Substitutions in a minibinder against a zinc-binding dehydrogenase

The target is a zinc-binding dehydrogenase from Pseudomonadota, possibly one domain of it.

Target sequence: MRTSADAVSRNTSKRIFATILTKGLTAWMAINAMAKPGEGDHALVQGASGGVGNLLARWLRARGITVIGTGSQRKLADLEQAVDHAFAYETVALDEHIRTLAPNGVDIVYELVGATTFATTLGVIRDGGTIAVIGAASGGAAIDETGLSRRGIRLVRGSTGQHVTKDNLQAAADEVFDAWRNGVFGTVSARKYPLPEAQLAHADILERRGDGPTVLVP

Starting binder: GLSPEEALSEQERVMEEFLSEYEPIKATFLRDKSAAEGLGSQVALDAAFARFQSRLNELIARYAQ

Backbone model:
Amino acid sequence: MRTSADAVSRNTSKRIFATILTKGLTAWMAINAMAKPGEGDHALVQGASGGVGNLLARWLRARGITVIGTGSQRKLADLEQAVDHAFAYETVALDEHIRTLAPNGVDIVYELVGATTFATTLGVIRDGGTIAVIGAASGGAAIDETGLSRRGIRLVRGSTGQHVTKDNLQAAADEVFDAWRNGVFGTVSARKYPLPEAQLAHADILERRGDGPTVLVP
Amino acid sequence: GLSPEEALSEQERVMEEFLSEYEPIKATFLRDKSAAEGLGSQVALDAAFARFQSRLNELIARYAQ
């Protein structure tokens, strides 16, 4: 018979897993529906210390991608466990540091932060690369789409509800659970992954529709 | 709370519990999907997807509480 303390611990662990599954579907969307990386690619994850960003970065690494990640200085130690190269947002001349690692620019940027990071994103994305705009934790960025088009940069926007459909939900869920079972996401604490928004559990992913993804074509 | 080792063990136990409930939902969906494809029925296929979505959402909601 479980004690009261054990029951509380189990409920917290269950909430952590529900949060991981919801955020894992967002990471799945980023990799498989918005910007699929190629072998040998360098990817920048803006906001890799956040819940979605951390799972995404770990998953990219498990797929053999060289991952550069940004996060708050406070979270830098945890960020270093998730990526190949970690930088605080506050890093002076951050774009120059990233360019040292990827002199021709990175192949993909997964942008979870928005307004405060987008100038760096533009400075480090290679011509012909892809920017996936997944979140805007600092607010939406003003995006010069003509400028991106001239550089051959593909811009993909959207939410989980636009990219995870009834037709791919089972496959996406399988991949998240497989990654989880295989330890791809590491050990997760309650403080790092708050209780999920009700997107998946609420059917918002599958019932609401927003605008389709915005893609800049050459 | 739990020590890091205890937290990892608890997460693994909850993971296995959740997956043991998910596997029958997945198995039912795959059978229903295959049957619908064999019939060439889009109505049956749409129903199979809707049932899977509903069951998965119910399962996740139980774990979100």
């Amino acid at each position: 018979m479980r004690t009261s303390a054990d029951a509380v611990s189990r409920n917290t662990s269950k909430r952590i897993f529900a949060t991981i599954l919801t955020k894992g579907l967002t990471a799945w969307m980023a990799i498989n529906a918005m910007a699929k990386p190629g072998e040998g690619d360098h990817a920048l994850v803006q906001g890799a210390s956040g819940g979605v960003g951390n799972l995404l970065a770990r998953w990219l690494r498990a797929r053999g991608i060289t991952v550069i990640g940004t996060g708050s200085q406070r979270k830098l130690a945890d960020l270093e466990q998730a990526v190949d190269h970690a930088f605080a947002y506050e890093t002076v001349a951050l774009d120059e540091h990233i360019r040292t690692l990827a002199p021709n620019g990175v192949d993909i940027v997964y942008e979870l932060v928005g307004a405060t990071t987008f100038a760096t994103t533009l400075g480090v994305i290679r011509d012909g690369g892809t920017i996936a705009v997944i979140g805007a934790a600092s607010g939406g960025a003003a995006i010069d789409e003509t400028g991106l088009s001239r550089r051959g940069i593909r811009l993909v926007r959207g939410s989980t509800g636009q990219h995870v459909t009834k037709d791919n939900l089972q496959a996406a869920a399988d991949e998240v659970f497989d990654a989880w079972r295989n330890g791809v996401f590491g050990t997760v604490s309650a403080r790092k992954y708050p209780l999920p928004e009700a997107q998946l559990a609420h059917a918002d992913i599958l019932e609401r529709r927003g605008d389709g993804p915005t893609v800049l074509v050459p | 709370g739990l020590s890091p080792e205890e937290a990892l063990s608890e997460q693994e136990r909850v993971m296995e519990e959740f997956l043991s409930e998910y596997e029958p939902i997945k198995a039912t969906f795959l059978r229903d999907k295959s049957a619908a494809e064999g019939l060439g029925s889009q109505v049956a296929l749409d129903a199979a997807f809707a049932r899977f979505q509903s069951r998965l959402n119910e399962l996740i909601a139980r774990y979100a509480q």

Every structure and binding outcome here is a prediction, with no experimental measurement behind it.

1. Q: Does changing binder Gln11 to Tyr and Tyr22 to Ile make the association less stable? A: Yes, the predicted association is far less stable. Gln11 hydrogen-bonds to the backbone of target Val188, while Tyr22 hydrogen-bonds to target Asp174 and rests against Phe177. The mutant cannot be placed reliably, and neither substitution can be blamed alone. The starting design remains the parent.

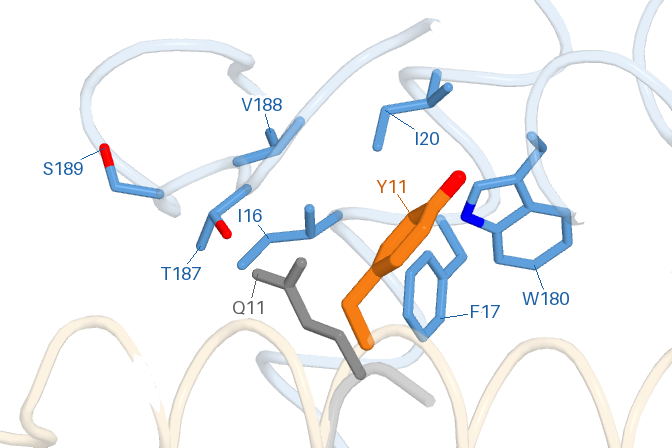
Binder Gln11 to Tyr is overlaid on the parent's pose, with the old side chain gray, the new one orange, and target residues, including Trp180 and Val188, blue. In every panel, a dashed line is a polar contact in that particular model; only those that persist from model to model count as bonds in the text.

2. Q: Should we expect binder Asn57 to Val with Tyr63 to Asp to boost binding? A: No, expect a decline. Asn57 has no lasting contact, but Tyr63 lies against target Lys14 and shares a backbone hydrogen bond with Arg15. Losing the ring may matter, though the paired substitutions and an uncertain pose leave the cause open.

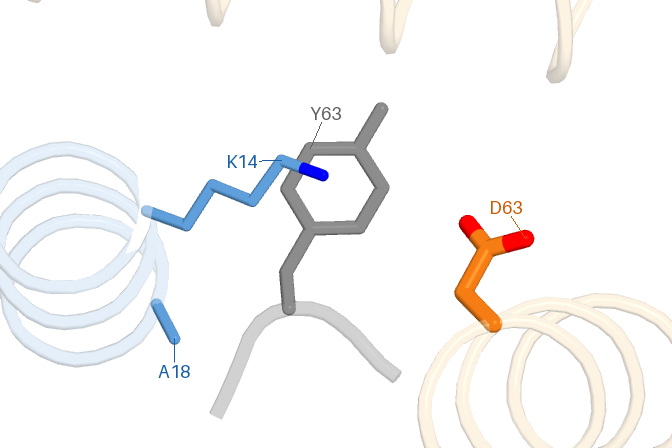
Binder Tyr63 to Asp is overlaid on the parent's pose beside target Lys14 and Ala18.

3. Q: True or false: with binder Leu45 to Ile, the mutant binds less well than the parent? A: False; it is predicted to bind better. Leu45 has no consistent partner, whereas Ile45 meets target Lys166, perhaps because its branching suits the lysine's hydrocarbon stem. Binder Glu17 also gains a salt bridge to target Lys14, although binder Phe49 leaves target Asp167. This mutant becomes the parent.

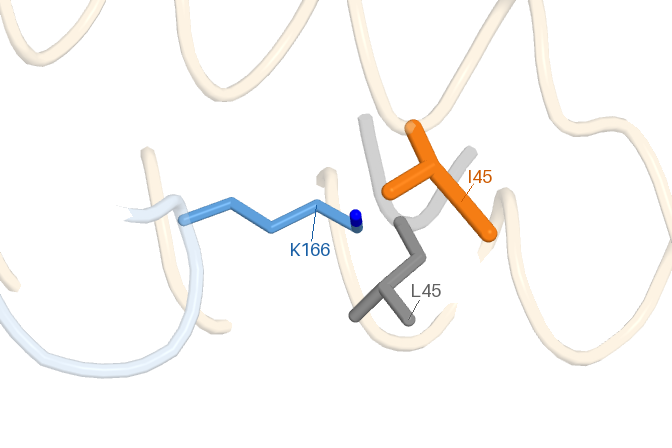
Binder Leu45 to Ile is shown with target Lys166.

4. Q: What does binder Gln65 to Trp do to affinity? A: It lowers predicted affinity sharply. The terminal glutamine grazes target Arg15; tryptophan only brushes target Asn11, Lys14 and Leu195. The binder shifts, and its Val14 and Phe18 lose their packing against target Phe17 and Leu21, respectively. The bulky ring seems to disturb the interface for little return.

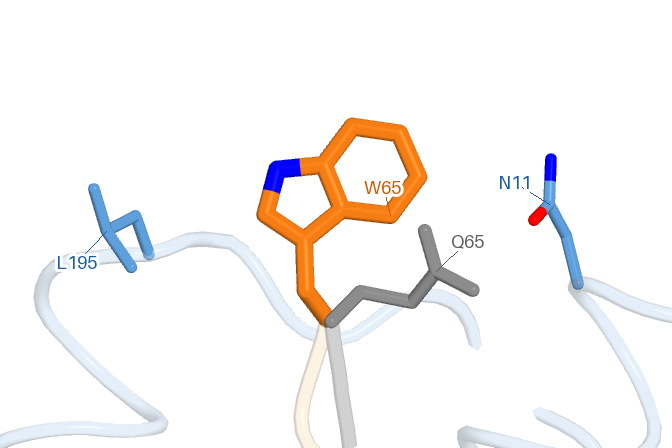
Binder Gln65 to Trp appears near target Asn11 and Leu195, with the parent overlaid on the new pose.

5. Q: What is binder Phe52 to Leu likely to do to binding? A: It is predicted to diminish it greatly. Phe52, on the second helix, sits against target Leu169 and Gln170, and the mutant has no dependable pose. Leucine is also hydrophobic, so the ring's size or flat shape probably matters.

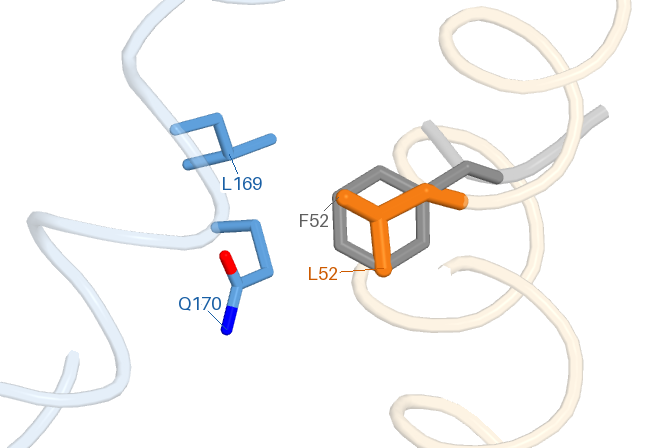
Binder Phe52 to Leu is shown with target Leu169 and Gln170.

6. Q: Does binder Gln11 to Lys destabilize the association? A: Yes, the modelled association is less stable. This first-helix position loses its hydrogen bond to the backbone of target Val188, and lysine finds no regular partner. In this parent, that loss may outweigh a new salt bridge between binder Glu10 and target Arg2.

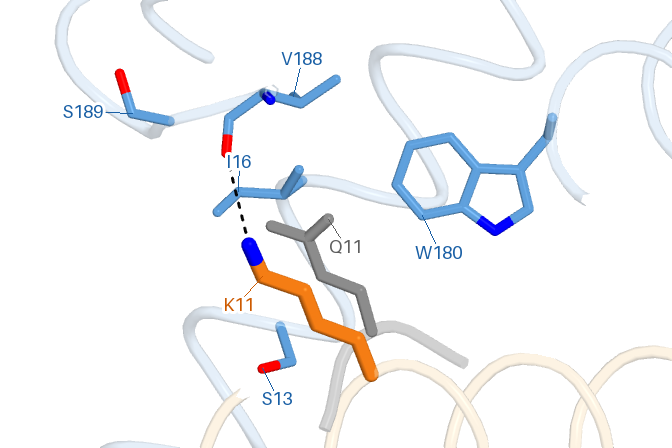
Binder Gln11 to Lys is shown among target Ser13, Ile16, Trp180 and Val188.

7. Q: Should we expect a boost from binder Ile45 to Glu? A: No, expect little change. Packing against target Lys166 dwindles to a light touch, while binder Asp46 gains a salt bridge to that lysine. The effects may cancel, and the parent keeps Ile45.

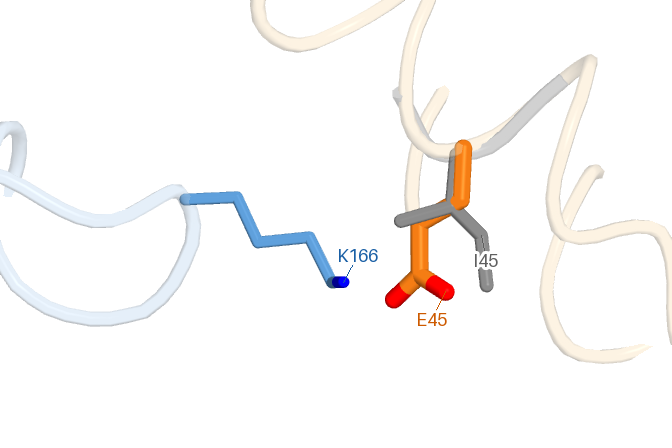
Binder Ile45 to Glu appears beside target Lys166, with the parent overlaid on the new pose.

8. Q: True or false: binder Gln11 to Arg weakens binding? A: True, predicted binding is much weaker. Arginine leans on target Ser13 but gives up the hydrogen bond to Val188. Binder Val14, Glu17 and Tyr22 also lose contacts, suggesting that the longer side chain unsettles the first helix's fit in this parent.

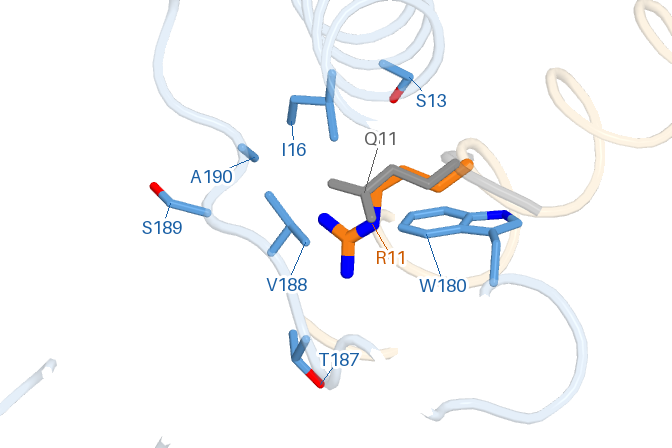
Binder Gln11 to Arg is shown among target Ser13, Trp180, Thr187 and Val188.

9. Q: What do binder Leu19 to Met and Lys33 to Phe do to affinity? A: Together they lower computed affinity steeply. Leu19 contacts target Phe177, and Lys33 forms a salt bridge with target Asp167. Phenylalanine cannot supply that charge, but the methionine may also contribute, and the mutant's pose is too uncertain to interpret.

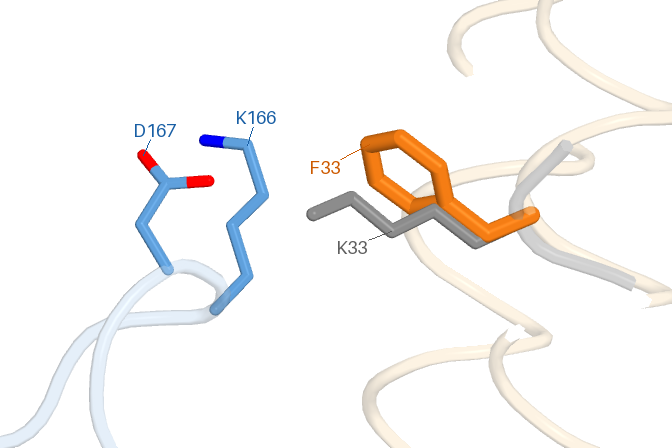
Binder Lys33 to Phe is overlaid on the parent's pose near target Lys166 and Asp167.

10. Q: What is binder Phe18 to Met likely to do to binding? A: It is expected to enhance it. Both side chains nestle against target Phe17, Leu21 and Phe177, so those contacts do not explain the gain. Flexible methionine may let the first helix settle: binder Tyr22 gains a hydrogen bond to the backbone of target Gln170, though binder Glu17 loses its bridge to target Lys14. Met18 joins Ile45 in the parent.

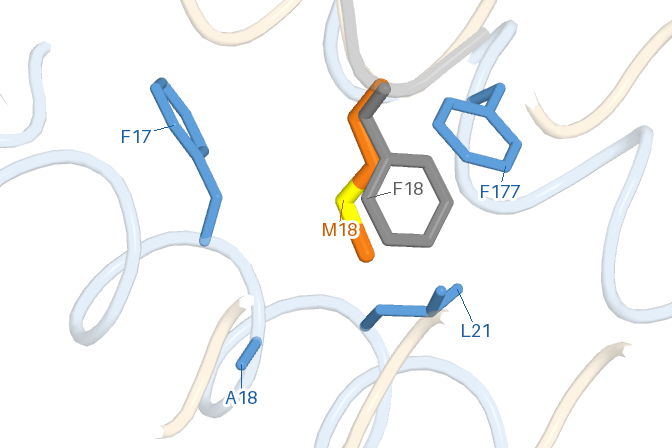
Binder Phe18 to Met is shown with target Phe17, Ala18, Leu21 and Phe177.

11. Q: Does binder Gln11 to Arg with Val43 to Glu make the association less stable? A: No, predicted stability is about the same. Arg11 trades packing on target Phe17 and the Val188 hydrogen bond for glancing contacts, while binder position 43 stays unengaged. Either Glu43 or the parent's Met18 might make arginine tolerable now; the contacts do not say. The parent is unchanged.

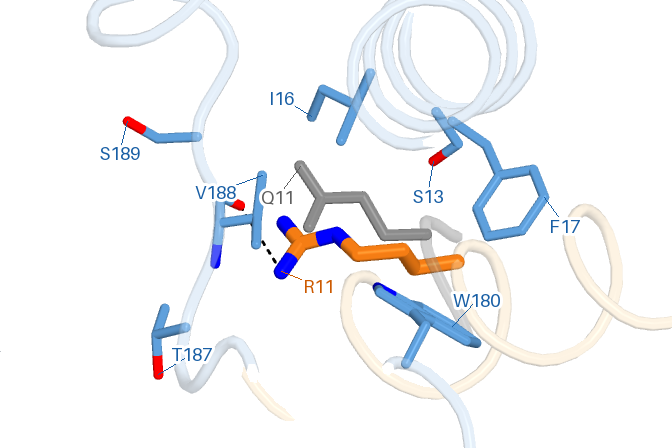
Binder Gln11 to Arg is shown among target Ser13, Ile16, Phe17 and Val188.

12. Q: Should we expect binder Asp46 to Glu to boost binding? A: No, expect a large decline. The salt bridge to target Lys166 disappears, as do binder Ile45's packing on that lysine and binder Lys33's bridge to target Asp167. The charge is the same, so the extra length is the probable cause.

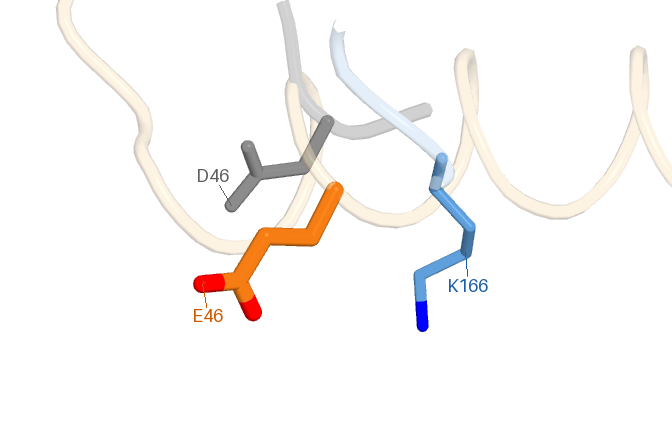
Binder Asp46 to Glu is shown with target Lys166.

13. Q: True or false: with binder Met15 to Tyr and Gln42 to Glu, binding falls below the parent's? A: False; predicted binding improves. Tyr15 keeps methionine's contacts with target Phe17 and Trp180, adds packing against Phe177 and Arg181, and hydrogen-bonds to Arg181 and the Phe177 backbone. Glu42 turns a faint contact with target Lys166 into a salt bridge. Either could explain the gain, and both enter the parent.

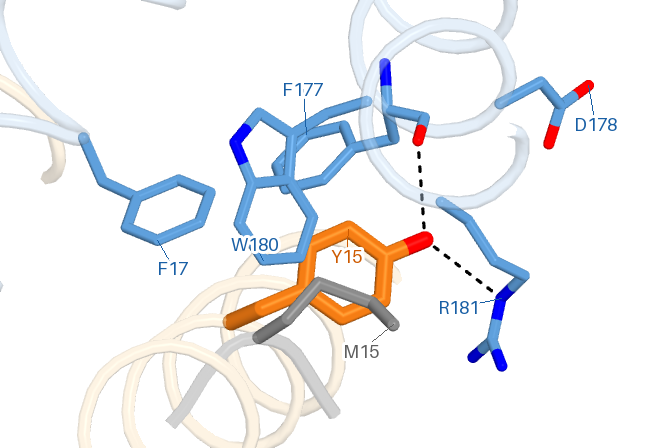
Binder Met15 to Tyr is shown with target Phe17, Phe177, Trp180 and Arg181.

14. Q: What do binder Glu12 to Phe and Phe49 to Asp do to affinity? A: They lower predicted affinity greatly. Glu12 only skims target Trp180, whereas Phe49 lies across target Thr165, Lys166 and Leu169. Putting a charge into that packing is plausibly costly, but the substitutions are not tested apart and no trustworthy pose emerges.

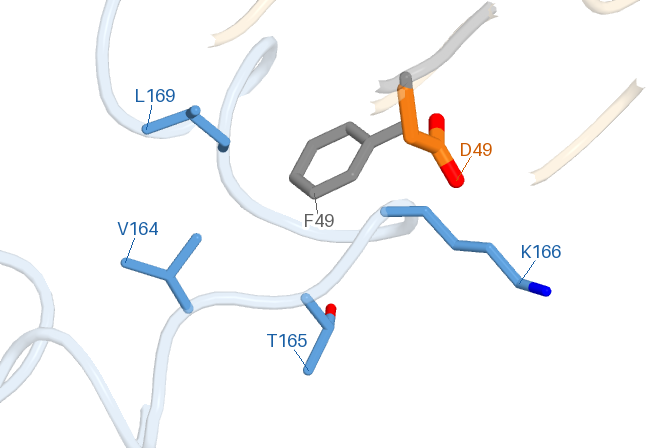
Binder Phe49 to Asp is overlaid on the parent's pose near target Val164, Thr165, Lys166 and Leu169.

15. Q: What are binder Glu42 to Phe and Ile60 to Phe likely to do to binding? A: They are predicted to diminish it severely. Phe42 touches target Gln162 instead of bridging to Lys166, and binder Phe60 keeps target Ala18 and Thr22 but loses Leu21. The binder shifts, and its Tyr15 and Gln65 lose hydrogen bonds. Lost charge, added bulk or both may be responsible, and the parent stands.

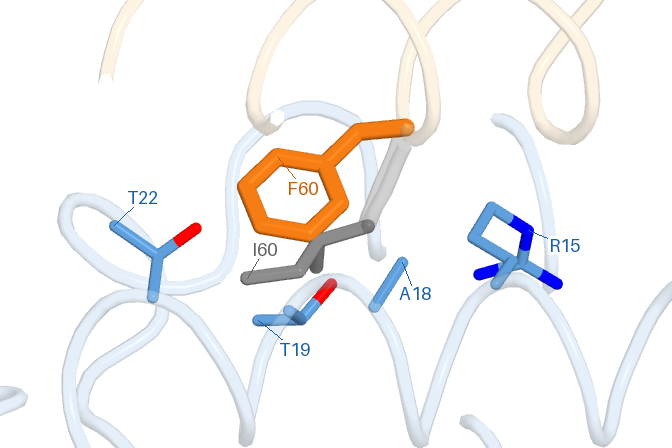
Binder Ile60 to Phe appears near target Ala18 and Thr22, with the parent overlaid on the new pose.

The best design carries Met15 to Tyr, Phe18 to Met, Gln42 to Glu and Leu45 to Ile, and is predicted to bind far better than the start.

Final binder: GLSPEEALSEQERVYEEMLSEYEPIKATFLRDKSAAEGLGSEVAIDAAFARFQSRLNELIARYAQ

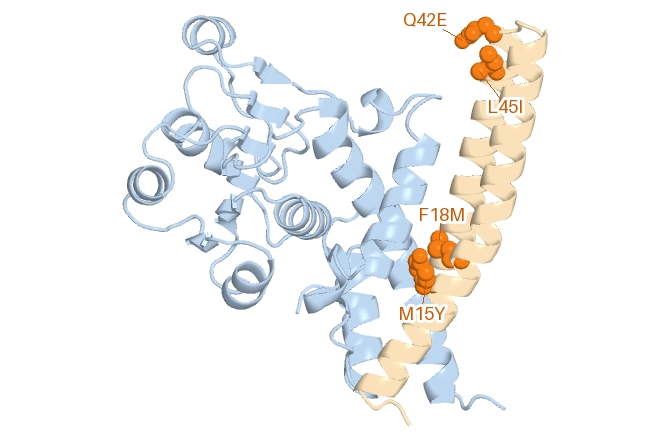
The final complex is shown with the target pale blue, the binder pale orange and the substituted side chains as orange spheres.

What does this target want from a binder? On the binder's first helix, the predictions favor hydrophobic side chains against target Phe17 and Phe177: Val14, flexible Met18 and Leu19, with Tyr15 and Tyr22 adding hydrogen bonds to their packing. Positive binder Lys26 and Lys33 complement target Asp174 and Asp167.

On the second helix, they favor surrounding target Lys166 with acidic Glu42, short acidic Asp46 and Ile45, where glutamate does about as well. Aromatic binder Phe49 and Phe52 cover target Leu169.

The predictions argue against shrinking binder Phe52, lengthening Asp46 or putting tryptophan at position 65. Glutamine is the safest choice at binder position 11, where arginine's cost depends on the surrounding sequence. Replacing binder Tyr22, Lys33, Phe49, Ile60 or Tyr63 also looks risky, though that evidence comes only from double mutants.